Client: This site on an IS200/IS605 family transposase from the Terrabacteria group mixes exposed backbone, greasy side chains and charges. How does a minibinder satisfy all three?

The target is: MSRKPYHSASHCKYLIQYHIIWCPKFRFSVLHGKADMTLKQILQKICEDYGYRIKALEVMPDHIHIFVDVPQTVAPCDVVRTLKSKSAIELFKAYPTLKRFYARCGVLWSRGYFISTVGQISEATVMQYIEEQKSHE

The starting binder is: QEYSREEIKYIARMFLEVIKESGANEAFYVDTETGRTLKLEVIPGTNRAVLYDEDDKPLEVIDIN

Consultant: It begins with a helix against the target's I21 and F114, and a strand paired with the target's Y113 and I115. All structures and outcomes here are computed, not measured. Each design is compared with the best so far, the reference.

Client: What about D31Q? This binder strand aspartate forms a salt bridge with target R111.

Consultant: It ranks far worse, and no reliable binding pose emerges. Losing the charge pair is a plausible cause.

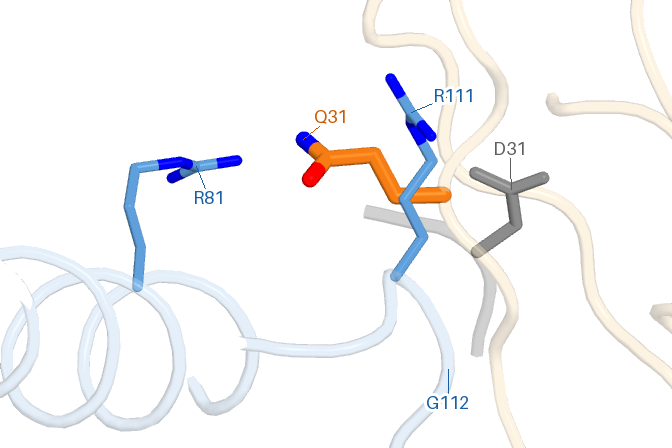
D31Q near target R111, with the old side chain gray, the new orange and target residues blue. In every panel, a dashed line is a polar contact in that particular model; the discussion ignores those that don't recur across predictions.

Client: And T32W? The loop threonine touches target Y113 and hydrogen-bonds to R111's backbone.

Consultant: That ranks worse. Tryptophan meets target R81 and Y113, but the R111 bonds vanish and the binder shifts, perhaps to accommodate its bulk.

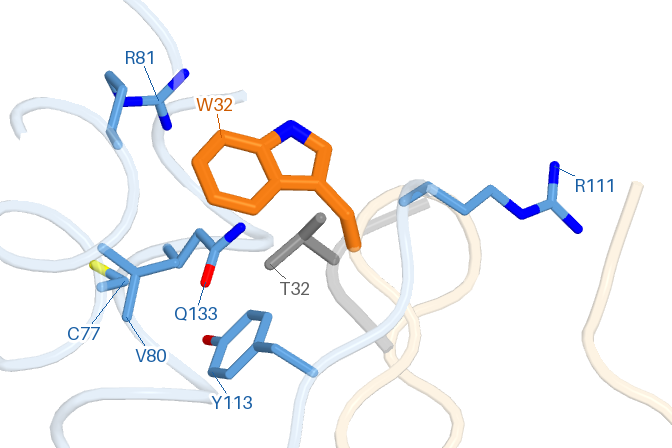
T32W beside target R81, R111 and Y113.

Client: M14I with V30Q? The helix methionine rests on target F114, and the strand valine pairs with target Y113.

Consultant: Together they are predicted to destabilize the complex. Isoleucine reaches target I21, H63 and Y129, and glutamine adds a hydrogen bond to Y113. However, binder V18 leaves target I21 and F114, which may outweigh those gains.

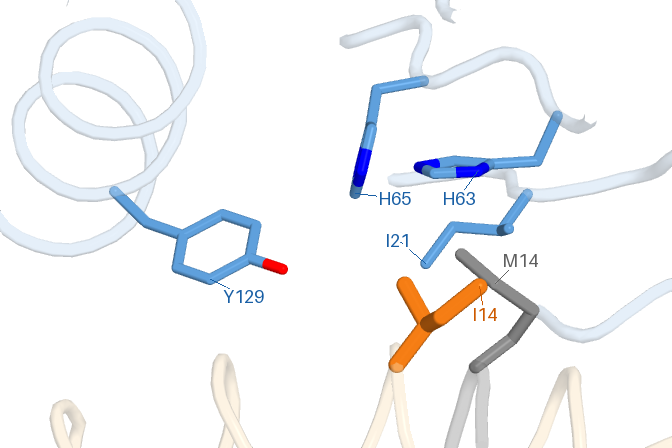
M14I among target I21, H63 and Y129.

Client: E17D with D31A? The helix glutamate grazes target I21 and H65, while the aspartate pairs with R111.

Consultant: This ranks far worse, with no dependable pose. Both designs that remove binder D31 fare alike, implicating its salt bridge, though E17D may contribute.

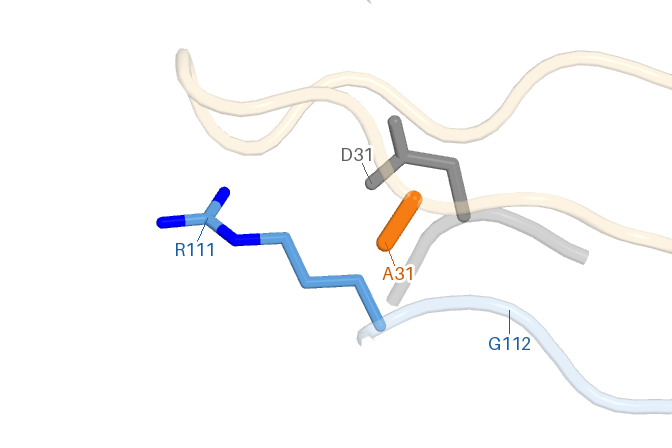
D31A beside target R111 and G112.

Client: E7S with T32E? The helix glutamate has no lasting target contact; the threonine holds target R111's backbone.

Consultant: The pair ranks better and becomes the reference. Binder E32 keeps the backbone-to-backbone bond and adds a salt bridge to target K84, while binder S22 gains a hydrogen bond to target S116. The new charge pair probably helps, although neither mutation is tested alone.

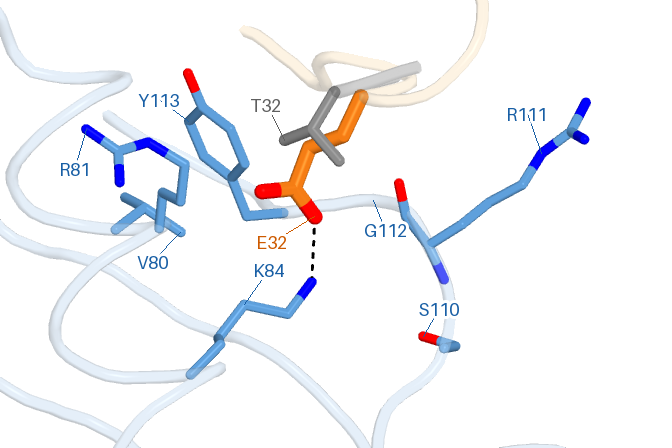
T32E among target K84, R111 and Y113.

Client: R13M with E33R? The helix arginine and loop glutamate form salt bridges with target D62 and R111, respectively.

Consultant: The design ranks worse. Methionine finds no steady partner, and the new arginine lies against target R111, a like charge. Losing both bridges likely explains it.

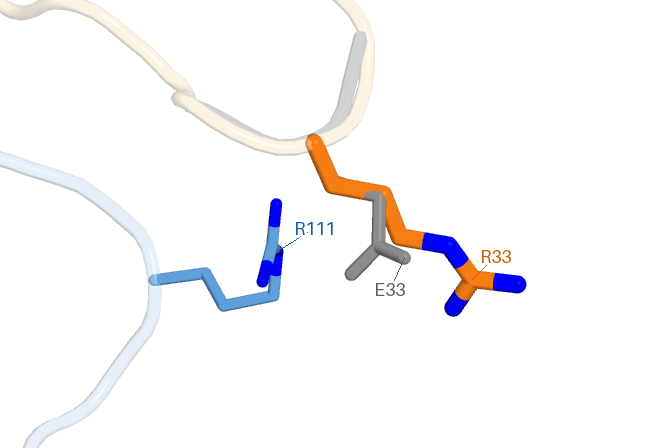
E33R beside target R111.

Client: E17Y with V30W? The glutamate skims target I21 and H65, and the valine sits against Y113.

Consultant: They are predicted to destabilize the complex greatly. Yet tyrosine contacts target I21, H63 and H65 and hydrogen-bonds to E58, while tryptophan preserves the strand pairing. Binder M14 loses target C23, but the contacts don't explain so large a drop.

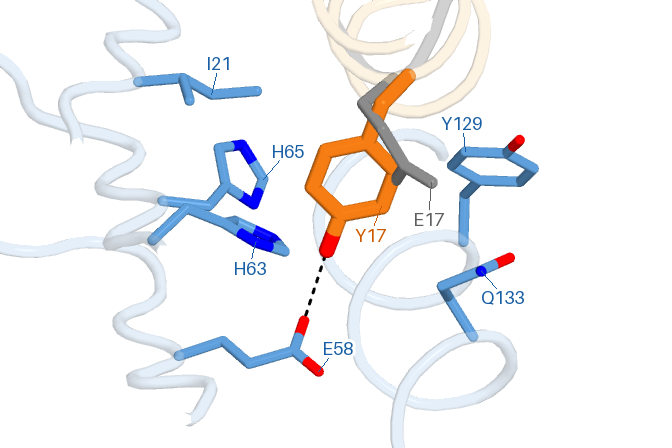
E17Y among target I21, E58, H63 and H65.

Client: Y10K with E21Q, both in the helix? The tyrosine lies on target C23 and R27, the glutamate on H65.

Consultant: That ranks worse. The binder shifts, lysine keeps only target R27, and glutamine merely brushes T125 and Y129. Reduced packing at either position could be responsible.

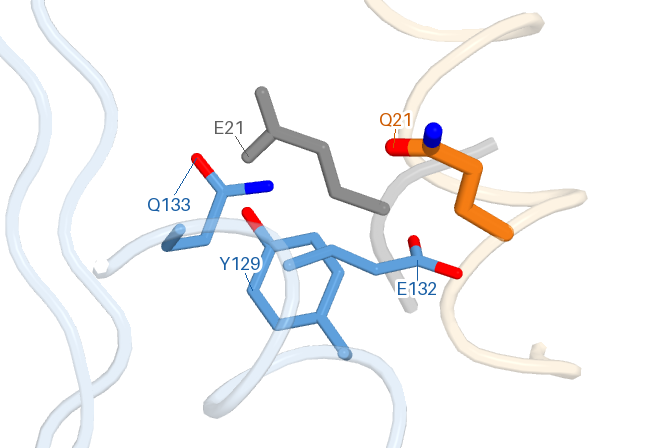
E21Q near target Y129, E132 and Q133.

Client: What about E21K alone, replacing that glutamate against target H65?

Consultant: It is predicted to stabilize the complex and is carried forward. Lysine retains target H65, touches Y129 and forms a salt bridge with E58, suggesting that this acidic neighbor favors a positive partner.

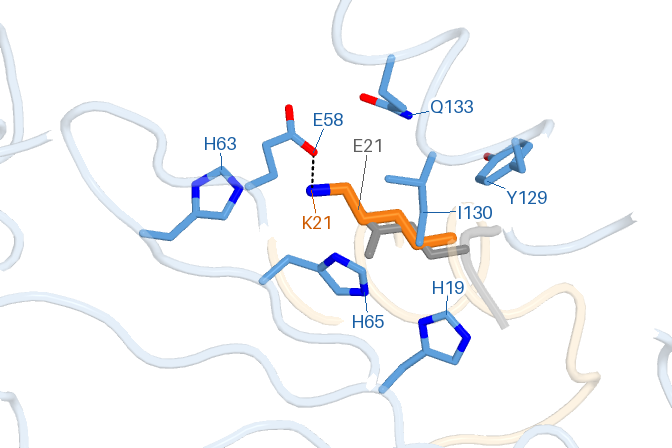
E21K among target E58, H65 and Y129.

Client: Y10F with V18L? The tyrosine covers target C23 and R27; the helix valine touches target H19, I21 and F114.

Consultant: This ranks better, and both mutations join the reference. Phenylalanine keeps the ring's contacts, while leucine extends to target I115 and S116, although binder E26 loses its hydrogen bond to the latter. Fuller hydrophobic packing may be the benefit, but the credit cannot be divided.

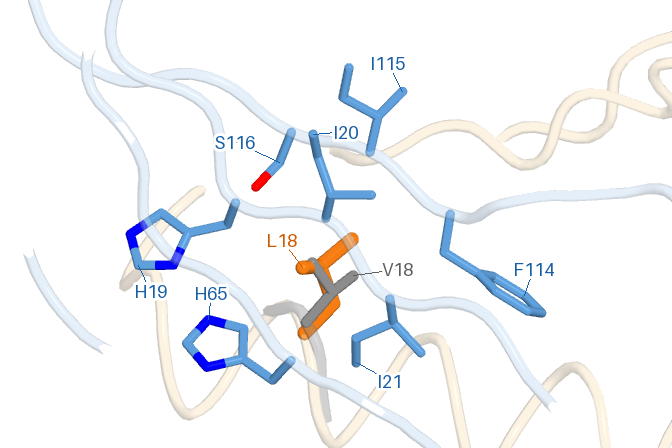
V18L among target H19, I21, F114, I115 and S116.

Client: A24L? This loop alanine lightly touches target S116 and T117.

Consultant: It ranks far worse. Leucine reaches target I121, but the binder moves, losing contacts with target C23 and the bridge to D62. The larger side chain apparently cannot fit without displacing the helix.

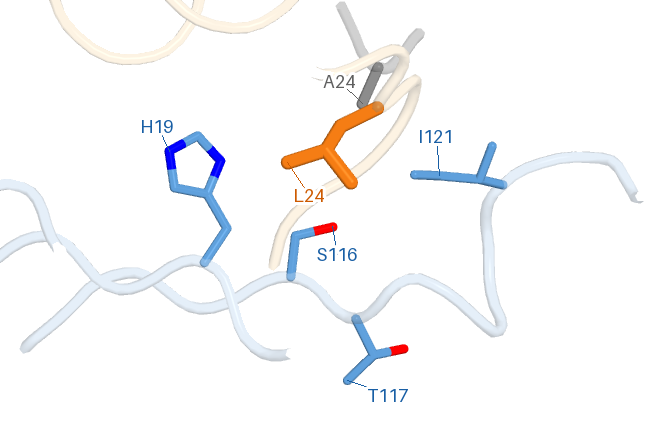
A24L near target S116, T117 and I121.

Client: E17L? The glutamate now just grazes target I21 and H63.

Consultant: The ranking is essentially unchanged, so the reference stays. Leucine settles against both, but binder M14 loses packing with target I21, and binder K21 with target E58. Gains and losses may cancel.

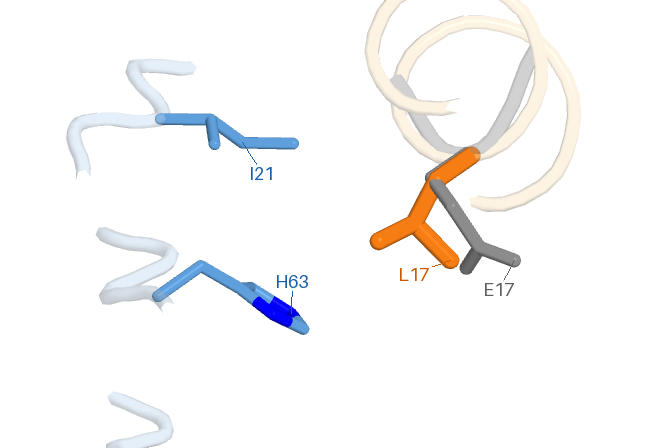
E17L beside target I21 and H63.

Client: F10E with F28V? The first ring covers target C23 and R27; the second, on the strand, touches target M127 while its backbone pairs with I115.

Consultant: A large destabilization is predicted. In the shifted pose, glutamate scarcely reaches target R27, and valine keeps the backbone bond but loses M127. Removing either ring could be costly.

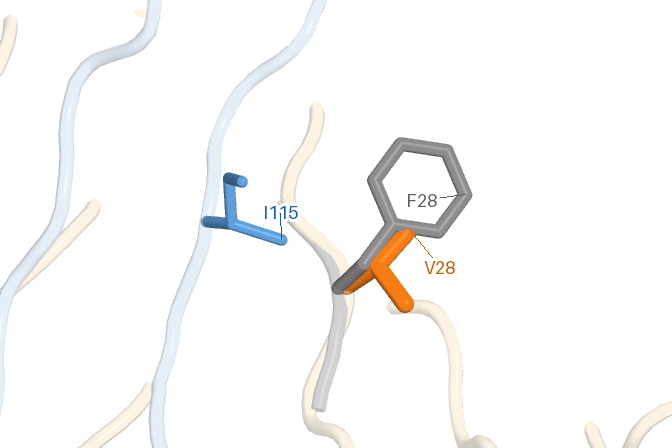
F28V beside target I115.

Client: Y29F with I43V? The strand tyrosine lies across target G112, Y113 and F114; the loop isoleucine has no regular target partner.

Consultant: The combination ranks far worse. Phenylalanine touches the same residues, yet the helix loses target C23 and the D62 bridge. Either mutation might alter how the binder sits.

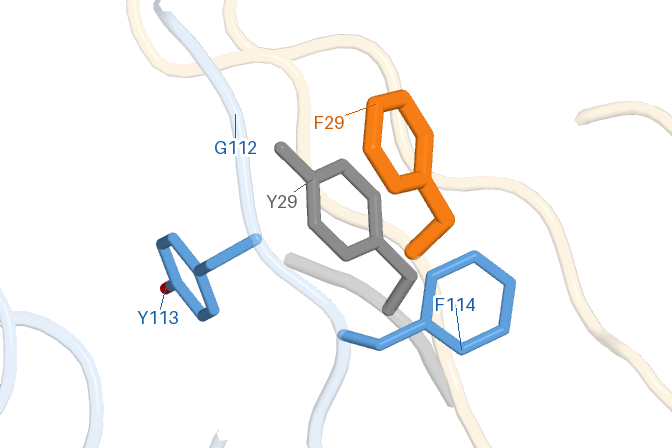
Y29F against target G112, Y113 and F114.

Client: And Y29F with T37V, whose threonine, on the second strand, brushes target I130?

Consultant: This also ranks far worse. Phenylalanine keeps its neighbors, valine makes no steady contact, and the same helix contacts disappear. The shared loss of the tyrosine hydroxyl is the suspect, though it is never isolated and the contacts reveal no role for it.

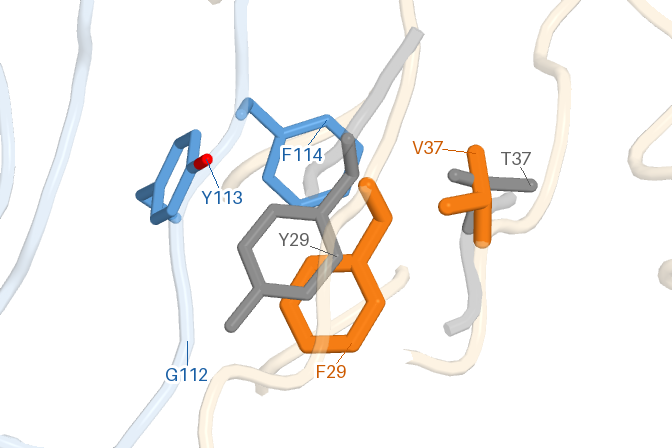
Y29F and T37V with target G112, Y113 and F114.

Client: E32K with E33I? Both loop glutamates touch target R111, and the first also contacts Y113 and bridges to K84.

Consultant: They rank worse. Isoleucine stays on target R111, but lysine loses the bridge and backbone bond and only skims C77. Repulsion from this positive patch is a likely factor.

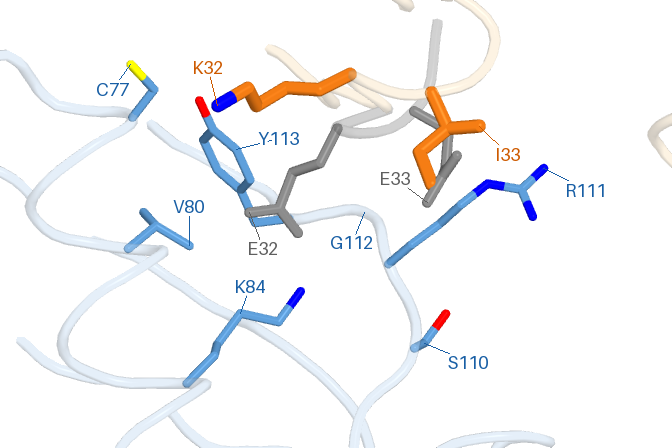
E32K and E33I near target C77, K84 and R111.

Client: What if E32Y alone replaces that partner of target K84?

Consultant: It is predicted to destabilize the complex. Tyrosine still leans on target R111 and Y113, but packing seemingly cannot replace the salt bridge and backbone bond.

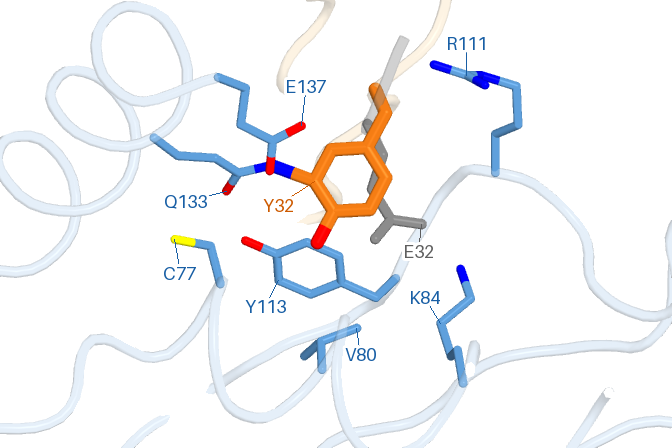
E32Y among target K84, R111 and Y113.

Client: And F10Q, replacing the ring on target C23 and R27?

Consultant: It ranks far worse. Glutamine hardly reaches target R27, and the binder shifts, separating its R13 from target D62 and its M14 from target C23 and F114. The ring probably helps seat the helix, consistent with the lysine and glutamate designs here.

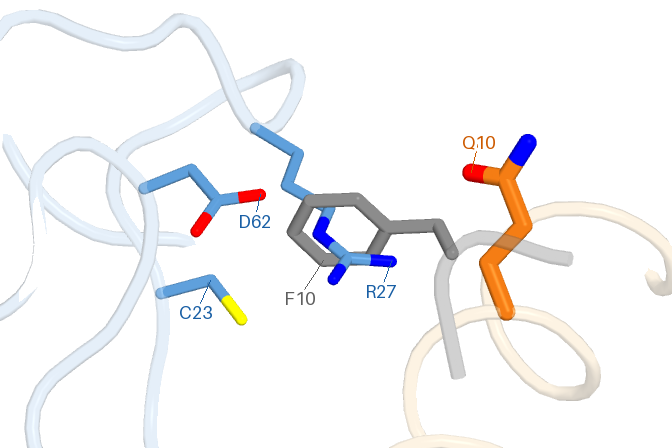
F10Q near target C23, R27 and D62.

Client: Which design is best overall?

Consultant: The one carrying E7S, Y10F, V18L, E21K and T32E. It ranks far better than the start, and its interface is confidently predicted.

Its sequence is: QEYSRESIKFIARMFLELIKKSGANEAFYVDEETGRTLKLEVIPGTNRAVLYDEDDKPLEVIDIN

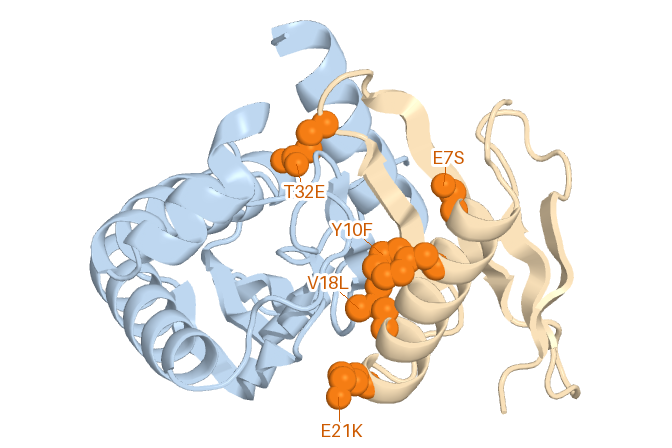
The whole final complex, with the target pale blue, the binder pale orange and mutated side chains as orange spheres.

Client: So what does this target want from a binder?

Consultant: The predictions favor a helix with an aromatic ring at position 10 against target C23 and R27, and hydrophobic residues at 11, 14, 15 and 18 around target F114. Alongside it, binder F28 and V30 pair with the target's backbone, with tyrosine retained at 29.

They also favor matched charges: binder R13 and K21 opposite target D62 and E58, and the binder's acidic 31 to 33 stretch facing target R111 and K84. Of the retained mutations, only E21K shows its benefit alone.

They disfavor neutralizing binder D31, polar replacements for the ring at 10, leucine at 24, and aromatic or positive residues at 32. Extra contacts alone, as at position 17, do not ensure a better ranking.